Designing a nanobody against a Kribbella substrate-binding family protein

The target is a substrate-binding family protein from Kribbella, with this sequence: MLGYFVETFLMTPTEQDRVRNLLLGFADRAGSQMTAIYMEALDSQPAAIEALIEAARRGDVSAVAITAADSIAAPYRRELDDAGVRLLIARDSP

The starting nanobody, numbered sequentially along its chain, is: EVQLVESGGGVVQPGGSLRLSCAASGFSLSGYDLYWYRQAAGIERELIASITRDGSTSYVDSVKGRFTISRDNSENTMYLQMNSLRAEDTGLYYCTAGRPLRGSDTVGMIFYWGQGTLVTVSS

The two are predicted to dock like this:
Amino acid sequence: MLGYFVETFLMTPTEQDRVRNLLLGFADRAGSQMTAIYMEALDSQPAAIEALIEAARRGDVSAVAITAADSIAAPYRRELDDAGVRLLIARDSP
Amino acid sequence: EVQLVESGGGVVQPGGSLRLSCAASGFSLSGYDLYWYRQAAGIERELIASITRDGSTSYVDSVKGRFTISRDNSENTMYLQMNSLRAEDTGLYYCTAGRPLRGSDTVGMIFYWGQGTLVTVSS
Repeated sequence: MLGYFVETFLMTPTEQDRVRNLLLGFADRAGSQMTAIYMEALDSQPAAIEALIEAARRGDVSAVAITAADSIAAPYRRELDDAGVRLLIARDSP
Repeated sequence: EVQLVESGGGVVQPGGSLRLSCAASGFSLSGYDLYWYRQAAGIERELIASITRDGSTSYVDSVKGRFTISRDNSENTMYLQMNSLRAEDTGLYYCTAGRPLRGSDTVGMIFYWGQGTLVTVSS
């Protein structure tokens, strides 16, 4: 399983750690190892999502955990779906 | 296949020492910032030590002076030397490697995670 999230405005290192722990905890509860986590920078050209899709197209992954349904833009969601990759929303605490 | 594998965990008495290793395969550690996390039962993973690509180190207060992080890029391996171990140091220890995707932290980051190695400190 891979993880993906988008940096929020003025996100602190502590806040980043909390998001990573949420994704790791989700994978642990699903009985899956999270081997990599991608973080997209705010207001940059997409780099992390393109790297994620490249990893998915190699067939190494069946699922990606995200923090919200809109974390990944629709064209990229279609590319993941075409690769047979499931998108899962990680919920630890509402 | 990209992989991080921790080793060197075990059972030690309080005051004892252990050296953890984190070996990378499928990529070179030289471009990465490296981290050790630990997880006690029922607790979230805690960052305890880091070492940058340039060799700068940082530690949380609970391990300062007792733990030393180091890297050997030629062996593609990171280490954690743990001295003066206490019962509270018991847990799973994970290594992590992180880098900017295009050589700049303003573009995005990737973090790889290991499976963990167990350290038990018991009297």

All structures and binding effects described here come from a structure prediction model, and none has been measured in a laboratory.

1. What does T106N do in the binder's CDR3 loop? By the model, the variant is about as likely to bind as the starting design, which remains the reference, the best design so far. Threonine and asparagine alike only graze target Ala41 and Ser44, so this polar swap probably has little to alter.

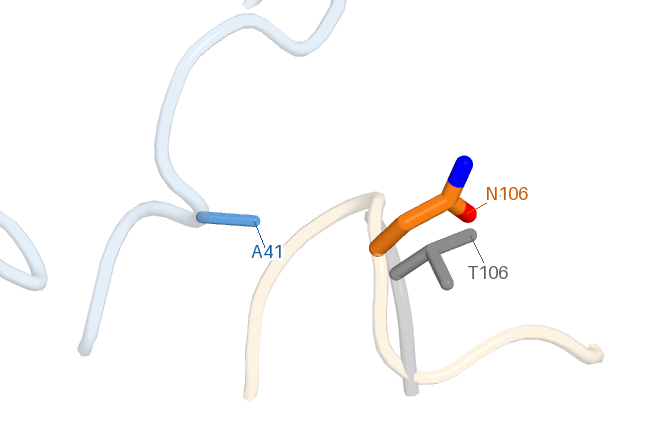
T106N beside target Ala41, with the old side chain in gray, the new one in orange and the target in blue. Here and below, any dashes link polar atoms that lie close in one sampled model; some don't hold up in repeat predictions, and the text doesn't count them.

2. What happens with M109Y and I110W together? Predicted binding becomes far less likely. In the reference, binder Met109 rests against target Met39, their backbones hydrogen bonded, while binder Ile110 lies against target Tyr38. The variant cannot be placed reliably. Large aromatic rings may crowd this pairing with the target's strand, though neither change is tested alone.

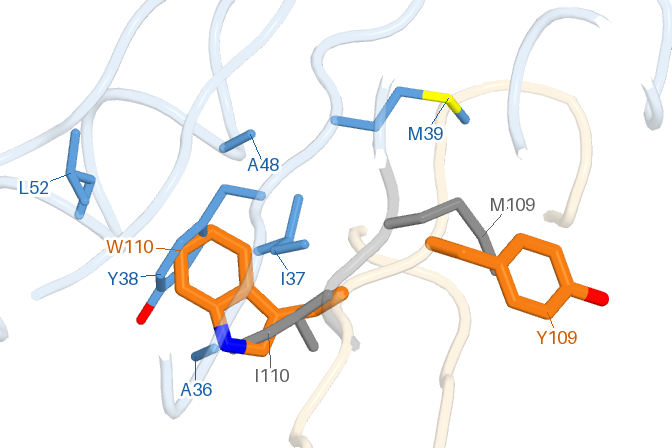
M109Y and I110W laid onto the reference pose, near target Ile37, Tyr38 and Met39.

3. How does F111L fare? The model finds it less likely to bind. Like phenylalanine, leucine touches target Arg20 and keeps the backbone hydrogen bond with target Ile37. The contacts therefore do not explain the loss, although a smaller side chain may fill the space less well.

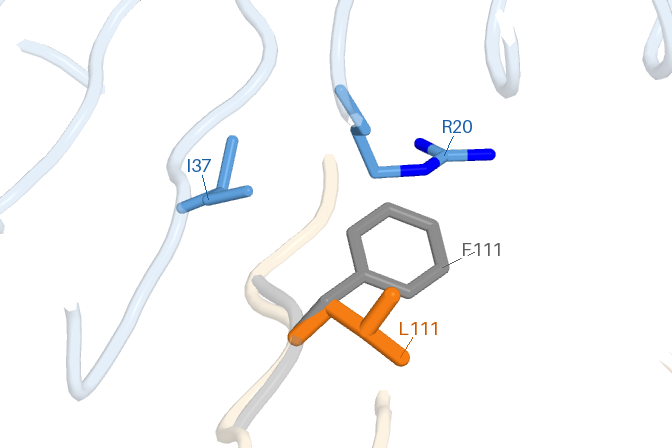
F111L with target Arg20 and Ile37.

4. What if L101P puts a proline in CDR3? This variant is less likely to bind, by the model. Binder Leu101 covers target Ala47 and Ala48, where a helix begins, and with proline no dependable pose emerges. Proline has less reach and restricts the backbone, either of which could disturb that nonpolar contact.

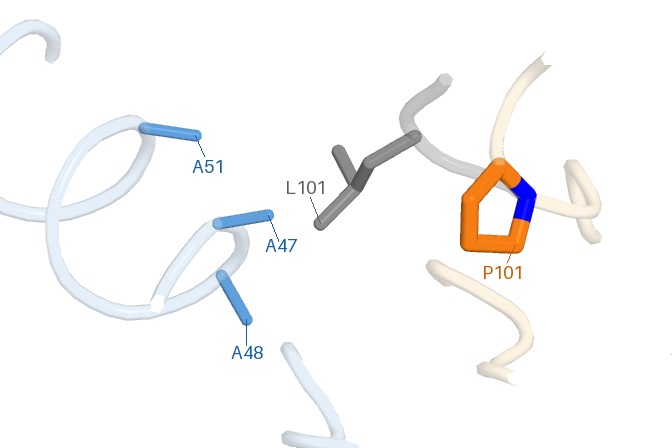
L101P laid onto the reference pose, near target Ala47, Ala48 and Ala51.

5. What comes of pairing R102K with F111L? The model rates binding far less likely. Binder Arg102 normally leans on target Ala47 and binder Phe111 on target Arg20, but this variant's placement is uncertain. The drop exceeds that of F111L alone, suggesting that lysine adds a cost here despite keeping the positive charge.

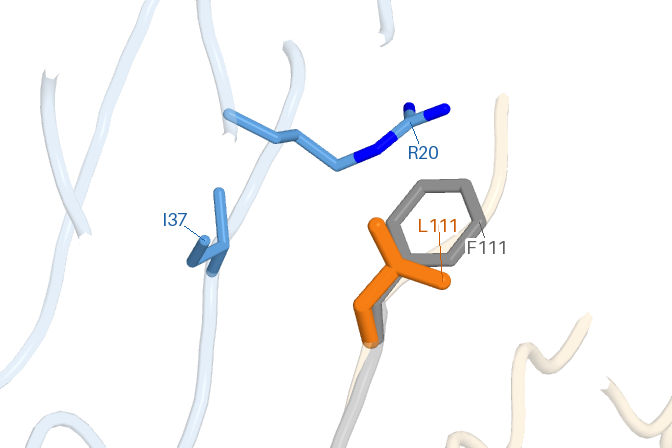
F111L laid onto the reference pose, with target Arg20 and Ile37.

6. How about G108Y with I110V? Together they make binding far less likely in the prediction. Binder Gly108 only skims target Met39 and Ala41, binder Ile110 meets target Tyr38, and the variant has no trustworthy pose. The loop may need glycine's small size or flexibility, but this pair does not separate the changes.

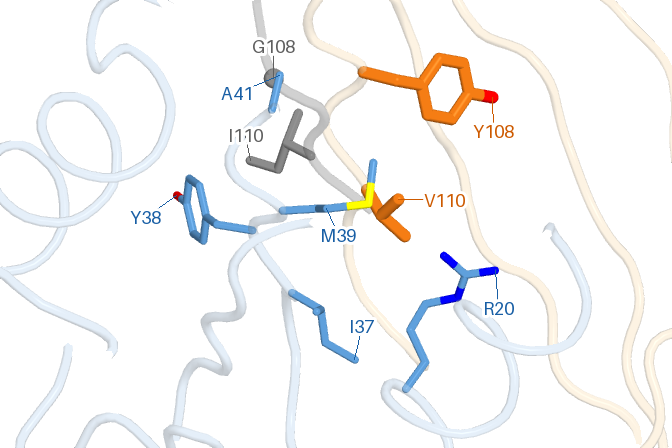
G108Y and I110V laid onto the reference pose, near target Tyr38, Met39 and Ala41.

7. What do L101F and Y112F do in combination? The result is far less likely to bind, according to the model. Binder Leu101 sits on target Ala47 and Ala48, and binder Tyr112 on target Ala36; the replacements cannot be located with confidence. Extra bulk at 101, the missing hydroxyl at 112, or both could be responsible.

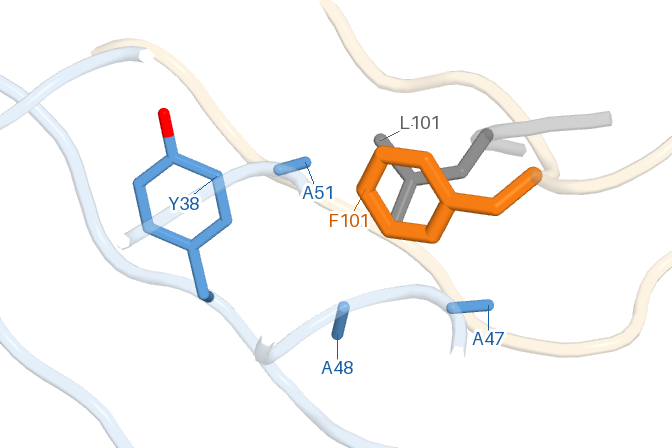
L101F with target Tyr38, Ala47, Ala48 and Ala51.

8. What is the effect of Y112G? Modelled binding is far less likely. Glycine removes the ring that lies over target Ala36, and no clear pose remains. It may also loosen the binder backbone between Phe111 and Trp113, which both hydrogen bond to the target's strand.

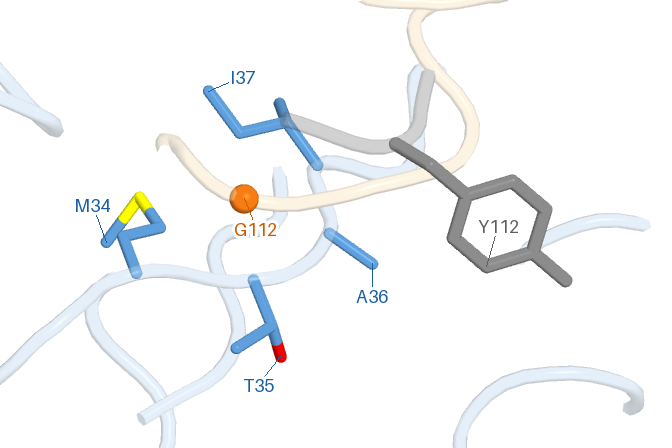
Y112G laid onto the reference pose, along target Met34, Thr35, Ala36 and Ile37.

9. Where do R102Y and I110F lead? By the model, to a design far less likely to bind. The reference residues touch target Ala47 and Tyr38, respectively, whereas the variant finds no reliable position. As in variant 2, an aromatic residue at binder position 110 may be too bulky, but a second change again clouds the cause.

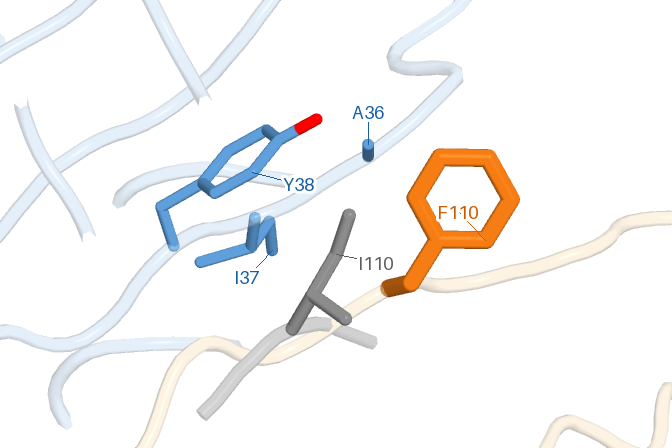
I110F with target Ala36, Ile37 and Tyr38.

10. What if T52S, in CDR2, accompanies L101P? The pair is predicted to be far less likely to bind. The pose is again uncertain once proline replaces the leucine over target Ala47 and Ala48. Binder Thr52 makes no lasting target contact, so the contacts leave unexplained why this fares worse than L101P alone.

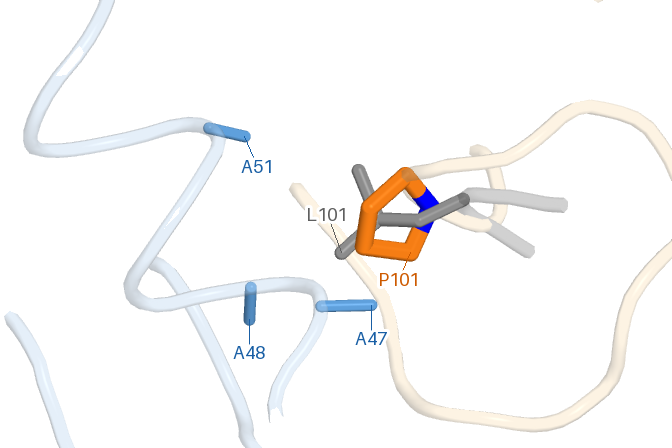
L101P with target Ala47, Ala48 and Ala51.

11. How do V107S and I110V fare together? The model finds the variant more likely to bind, and it becomes the reference, carrying both changes forward. Binder Ser107 brushes target Ala41, Ser44 and Ala47 as valine did, but no longer Glu40, and binder Val110 still meets target Tyr38. Elsewhere, binder Leu101 reaches target Ala51, and binder Arg102 gains a hydrogen bond to the backbone of target Pro46. Smaller side chains may let the loop settle better, though neither change can be credited alone.

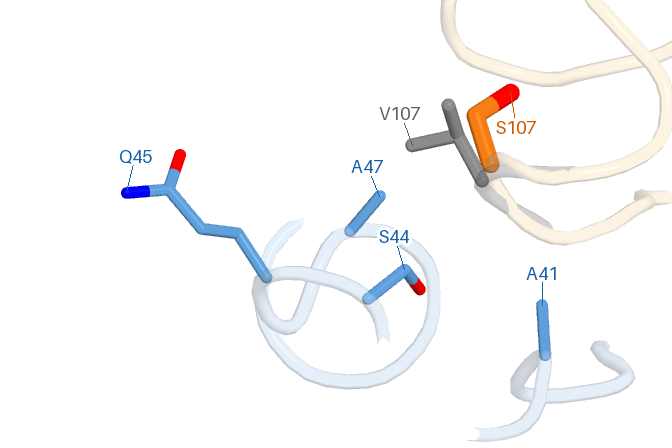
V107S with target Ala41, Ser44, Gln45 and Ala47.

12. What does Y112R do to this reference? It leaves the design far less likely to bind, by the model. Tyrosine rests on target Ala36, while the arginine variant has no convincing pose. A flexible, charged side chain probably suits that small nonpolar surface less well than a flat ring.

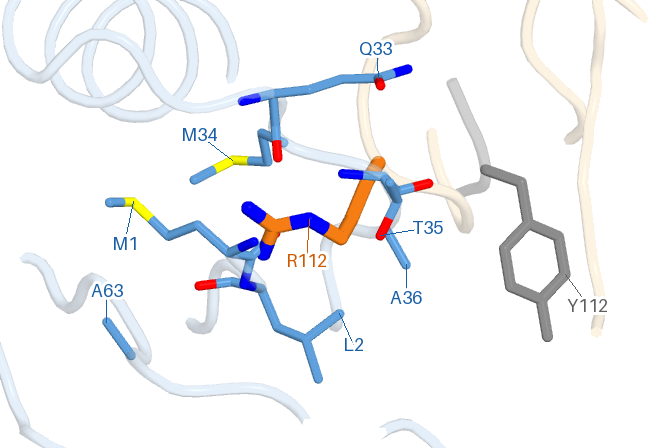
Y112R laid onto the reference pose, near target Gln33, Met34, Thr35 and Ala36.

13. What about M109V? Binding is less likely in the model. Valine retains the backbone hydrogen bond and the packing with target Met39, so no lost contact accounts for the result. Methionine's longer, unbranched chain may simply fit its partner more closely.

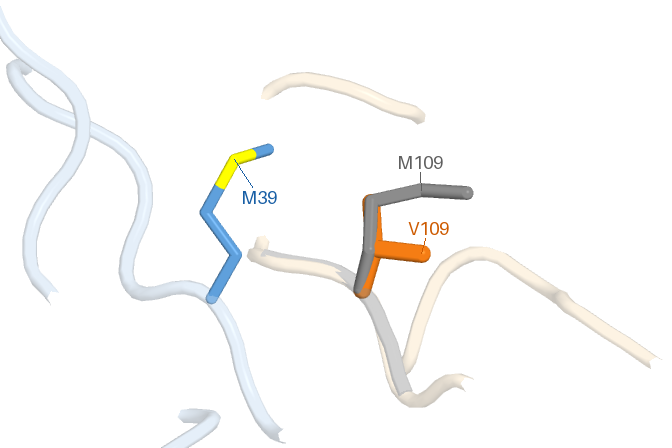
M109V with target Met39.

14. How does the design respond to Y112D? The model judges it far less likely to bind. Aspartate loses touch with target Ala36, and the binder shifts. Its framework gives up the hydrogen bonds from Tyr37 to target Asp17 and from the Arg45 backbone to target Asn21. Binder Tyr37 now meets target Leu24, while binder Glu44 leaves target Asn21 for Gly25 and a salt bridge with Arg29. These new contacts apparently do not compensate.

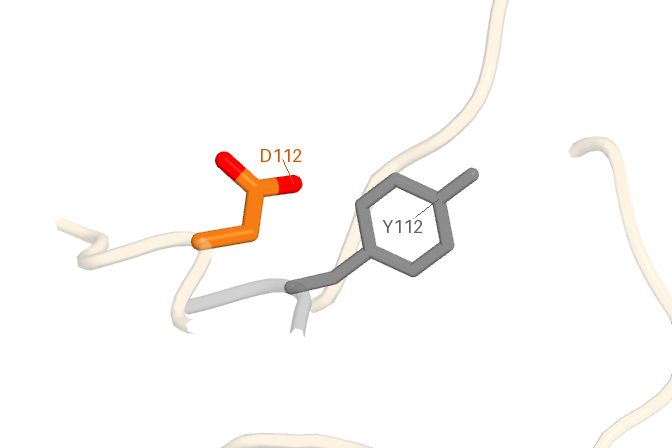
Y112D, with the reference binder laid onto the variant's pose and no target residue near enough to be drawn.

15. What happens with F111W? By the model, this variant is more likely to bind, and it becomes the reference. Tryptophan keeps the contact with target Arg20 and the backbone bond with Ile37, and also presses against target Phe5, Ile37 and Met39. Its larger ring system seems to fill a hydrophobic patch more fully, outweighing the loss of binder Leu101's contact with target Ala51.

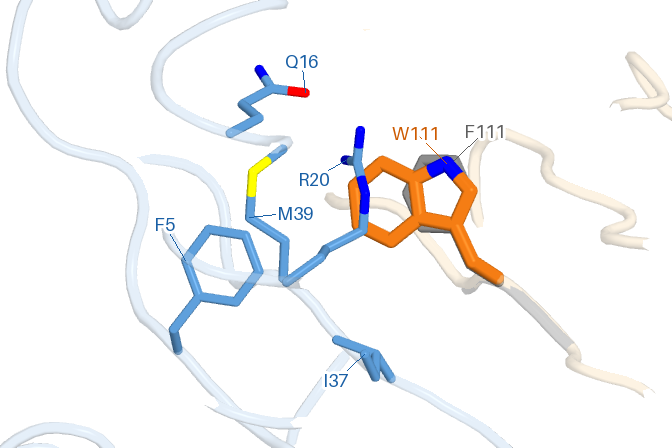
F111W among target Phe5, Gln16, Arg20, Ile37 and Met39.

16. What follows from combining T106N and Y112G? The prediction is that binding becomes far less likely. In this reference, the backbone of binder Thr106 hydrogen bonds to target Ser44 and binder Tyr112 covers target Ala36; the variant's contacts cannot be trusted. Y112G is the likelier cause, since it was very costly alone in the starting design, where T106N made little difference.

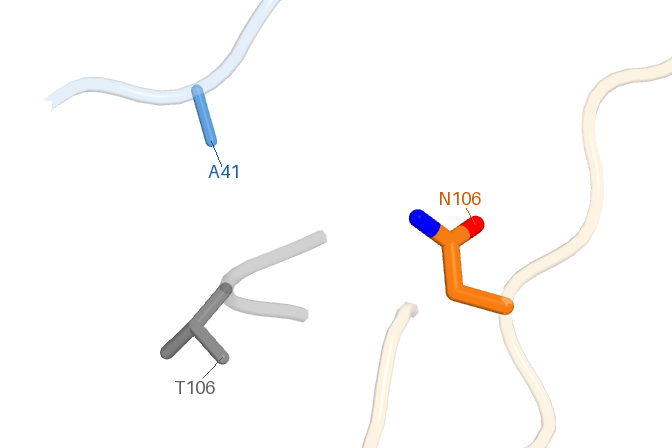
T106N laid onto the reference pose, beside target Ala41.

17. How does R102K fare alongside W111Y? This pair is less likely to bind, the model indicates. Lysine still touches target Ala47 but lacks arginine's hydrogen bond to the target Pro46 backbone and its salt bridge with target Glu50. Tyrosine keeps target Arg20 and the backbone bond, yet loses the packing against target Phe5, Ile37 and Met39. Binder Leu101 regains target Ala51, but the losses from either change could outweigh that.

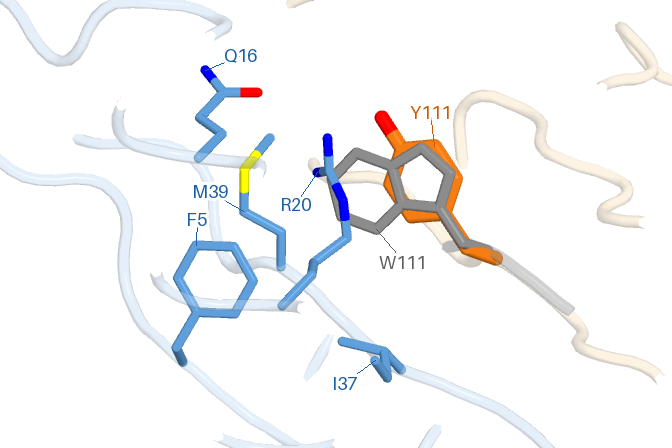
W111Y among target Phe5, Gln16, Arg20, Ile37 and Met39.

18. What do V110I and W111Y do together? They make binding less likely, by the model. Isoleucine meets target Tyr38 as valine does, while tyrosine again lacks tryptophan's packing against target Phe5, Ile37 and Met39. That points to the smaller ring as the cause, though the changes are not separated.

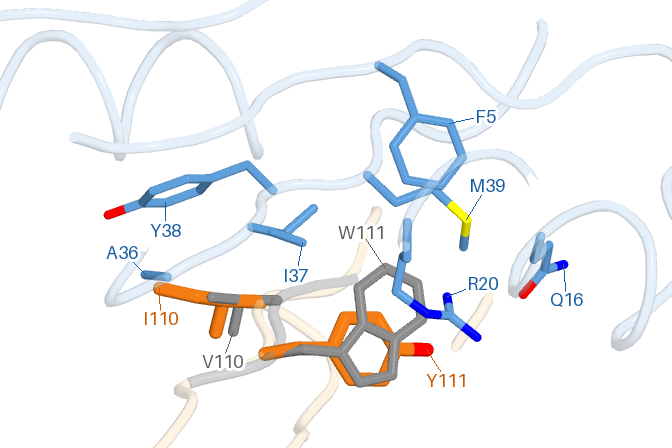
V110I and W111Y with target Phe5, Arg20, Ile37, Tyr38 and Met39.

The best design is variant 15, which carries V107S, I110V and F111W. By the model, it is far more likely to bind than the starting design, and its interface is predicted with confidence. Its sequence is: EVQLVESGGGVVQPGGSLRLSCAASGFSLSGYDLYWYRQAAGIERELIASITRDGSTSYVDSVKGRFTISRDNSENTMYLQMNSLRAEDTGLYYCTAGRPLRGSDTSGMVWYWGQGTLVTVSS

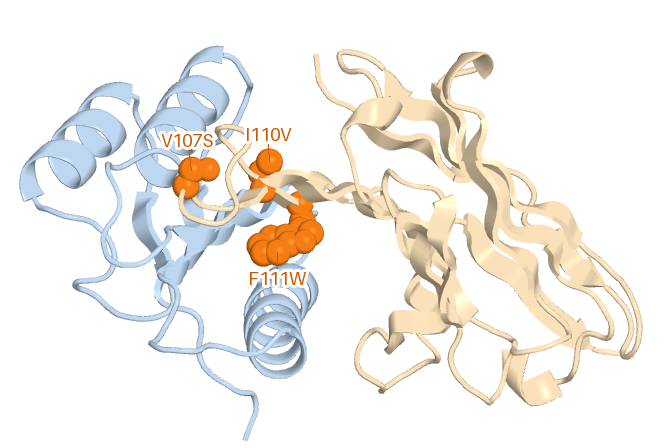
The whole final complex, with the target in pale blue, the binder in pale orange and the side chains that differ from the start as orange spheres.

The predictions favor a binder that pairs backbones with the target's strand, through binder Met109, Trp111 and Trp113 opposite target Met39, Ile37 and Thr35. Along this stretch of the binder, they prefer methionine to valine at 109, tryptophan at 111 to reach the hydrophobic patch around target Phe5, and tyrosine at 112 over target Ala36. Valine at 110, against target Tyr38, is favored together with serine at 107.

On one side, the favored design keeps binder Leu101 on target Tyr38, Ala47 and Ala48, and binder Arg102 bonded to target Pro46 and Glu50. On the other, binder framework residues Tyr37, Glu44 and Arg45, which are never varied, hold the target helix bearing Asp17, Asn21, Leu24 and Asp28.

The predictions argue most clearly against glycine, arginine or aspartate at binder position 112, and also against proline at 101, valine at 109 and leucine at 111. New aromatic residues at 101, 102 and 108 to 110 look unfavorable too, though each is seen only alongside another change.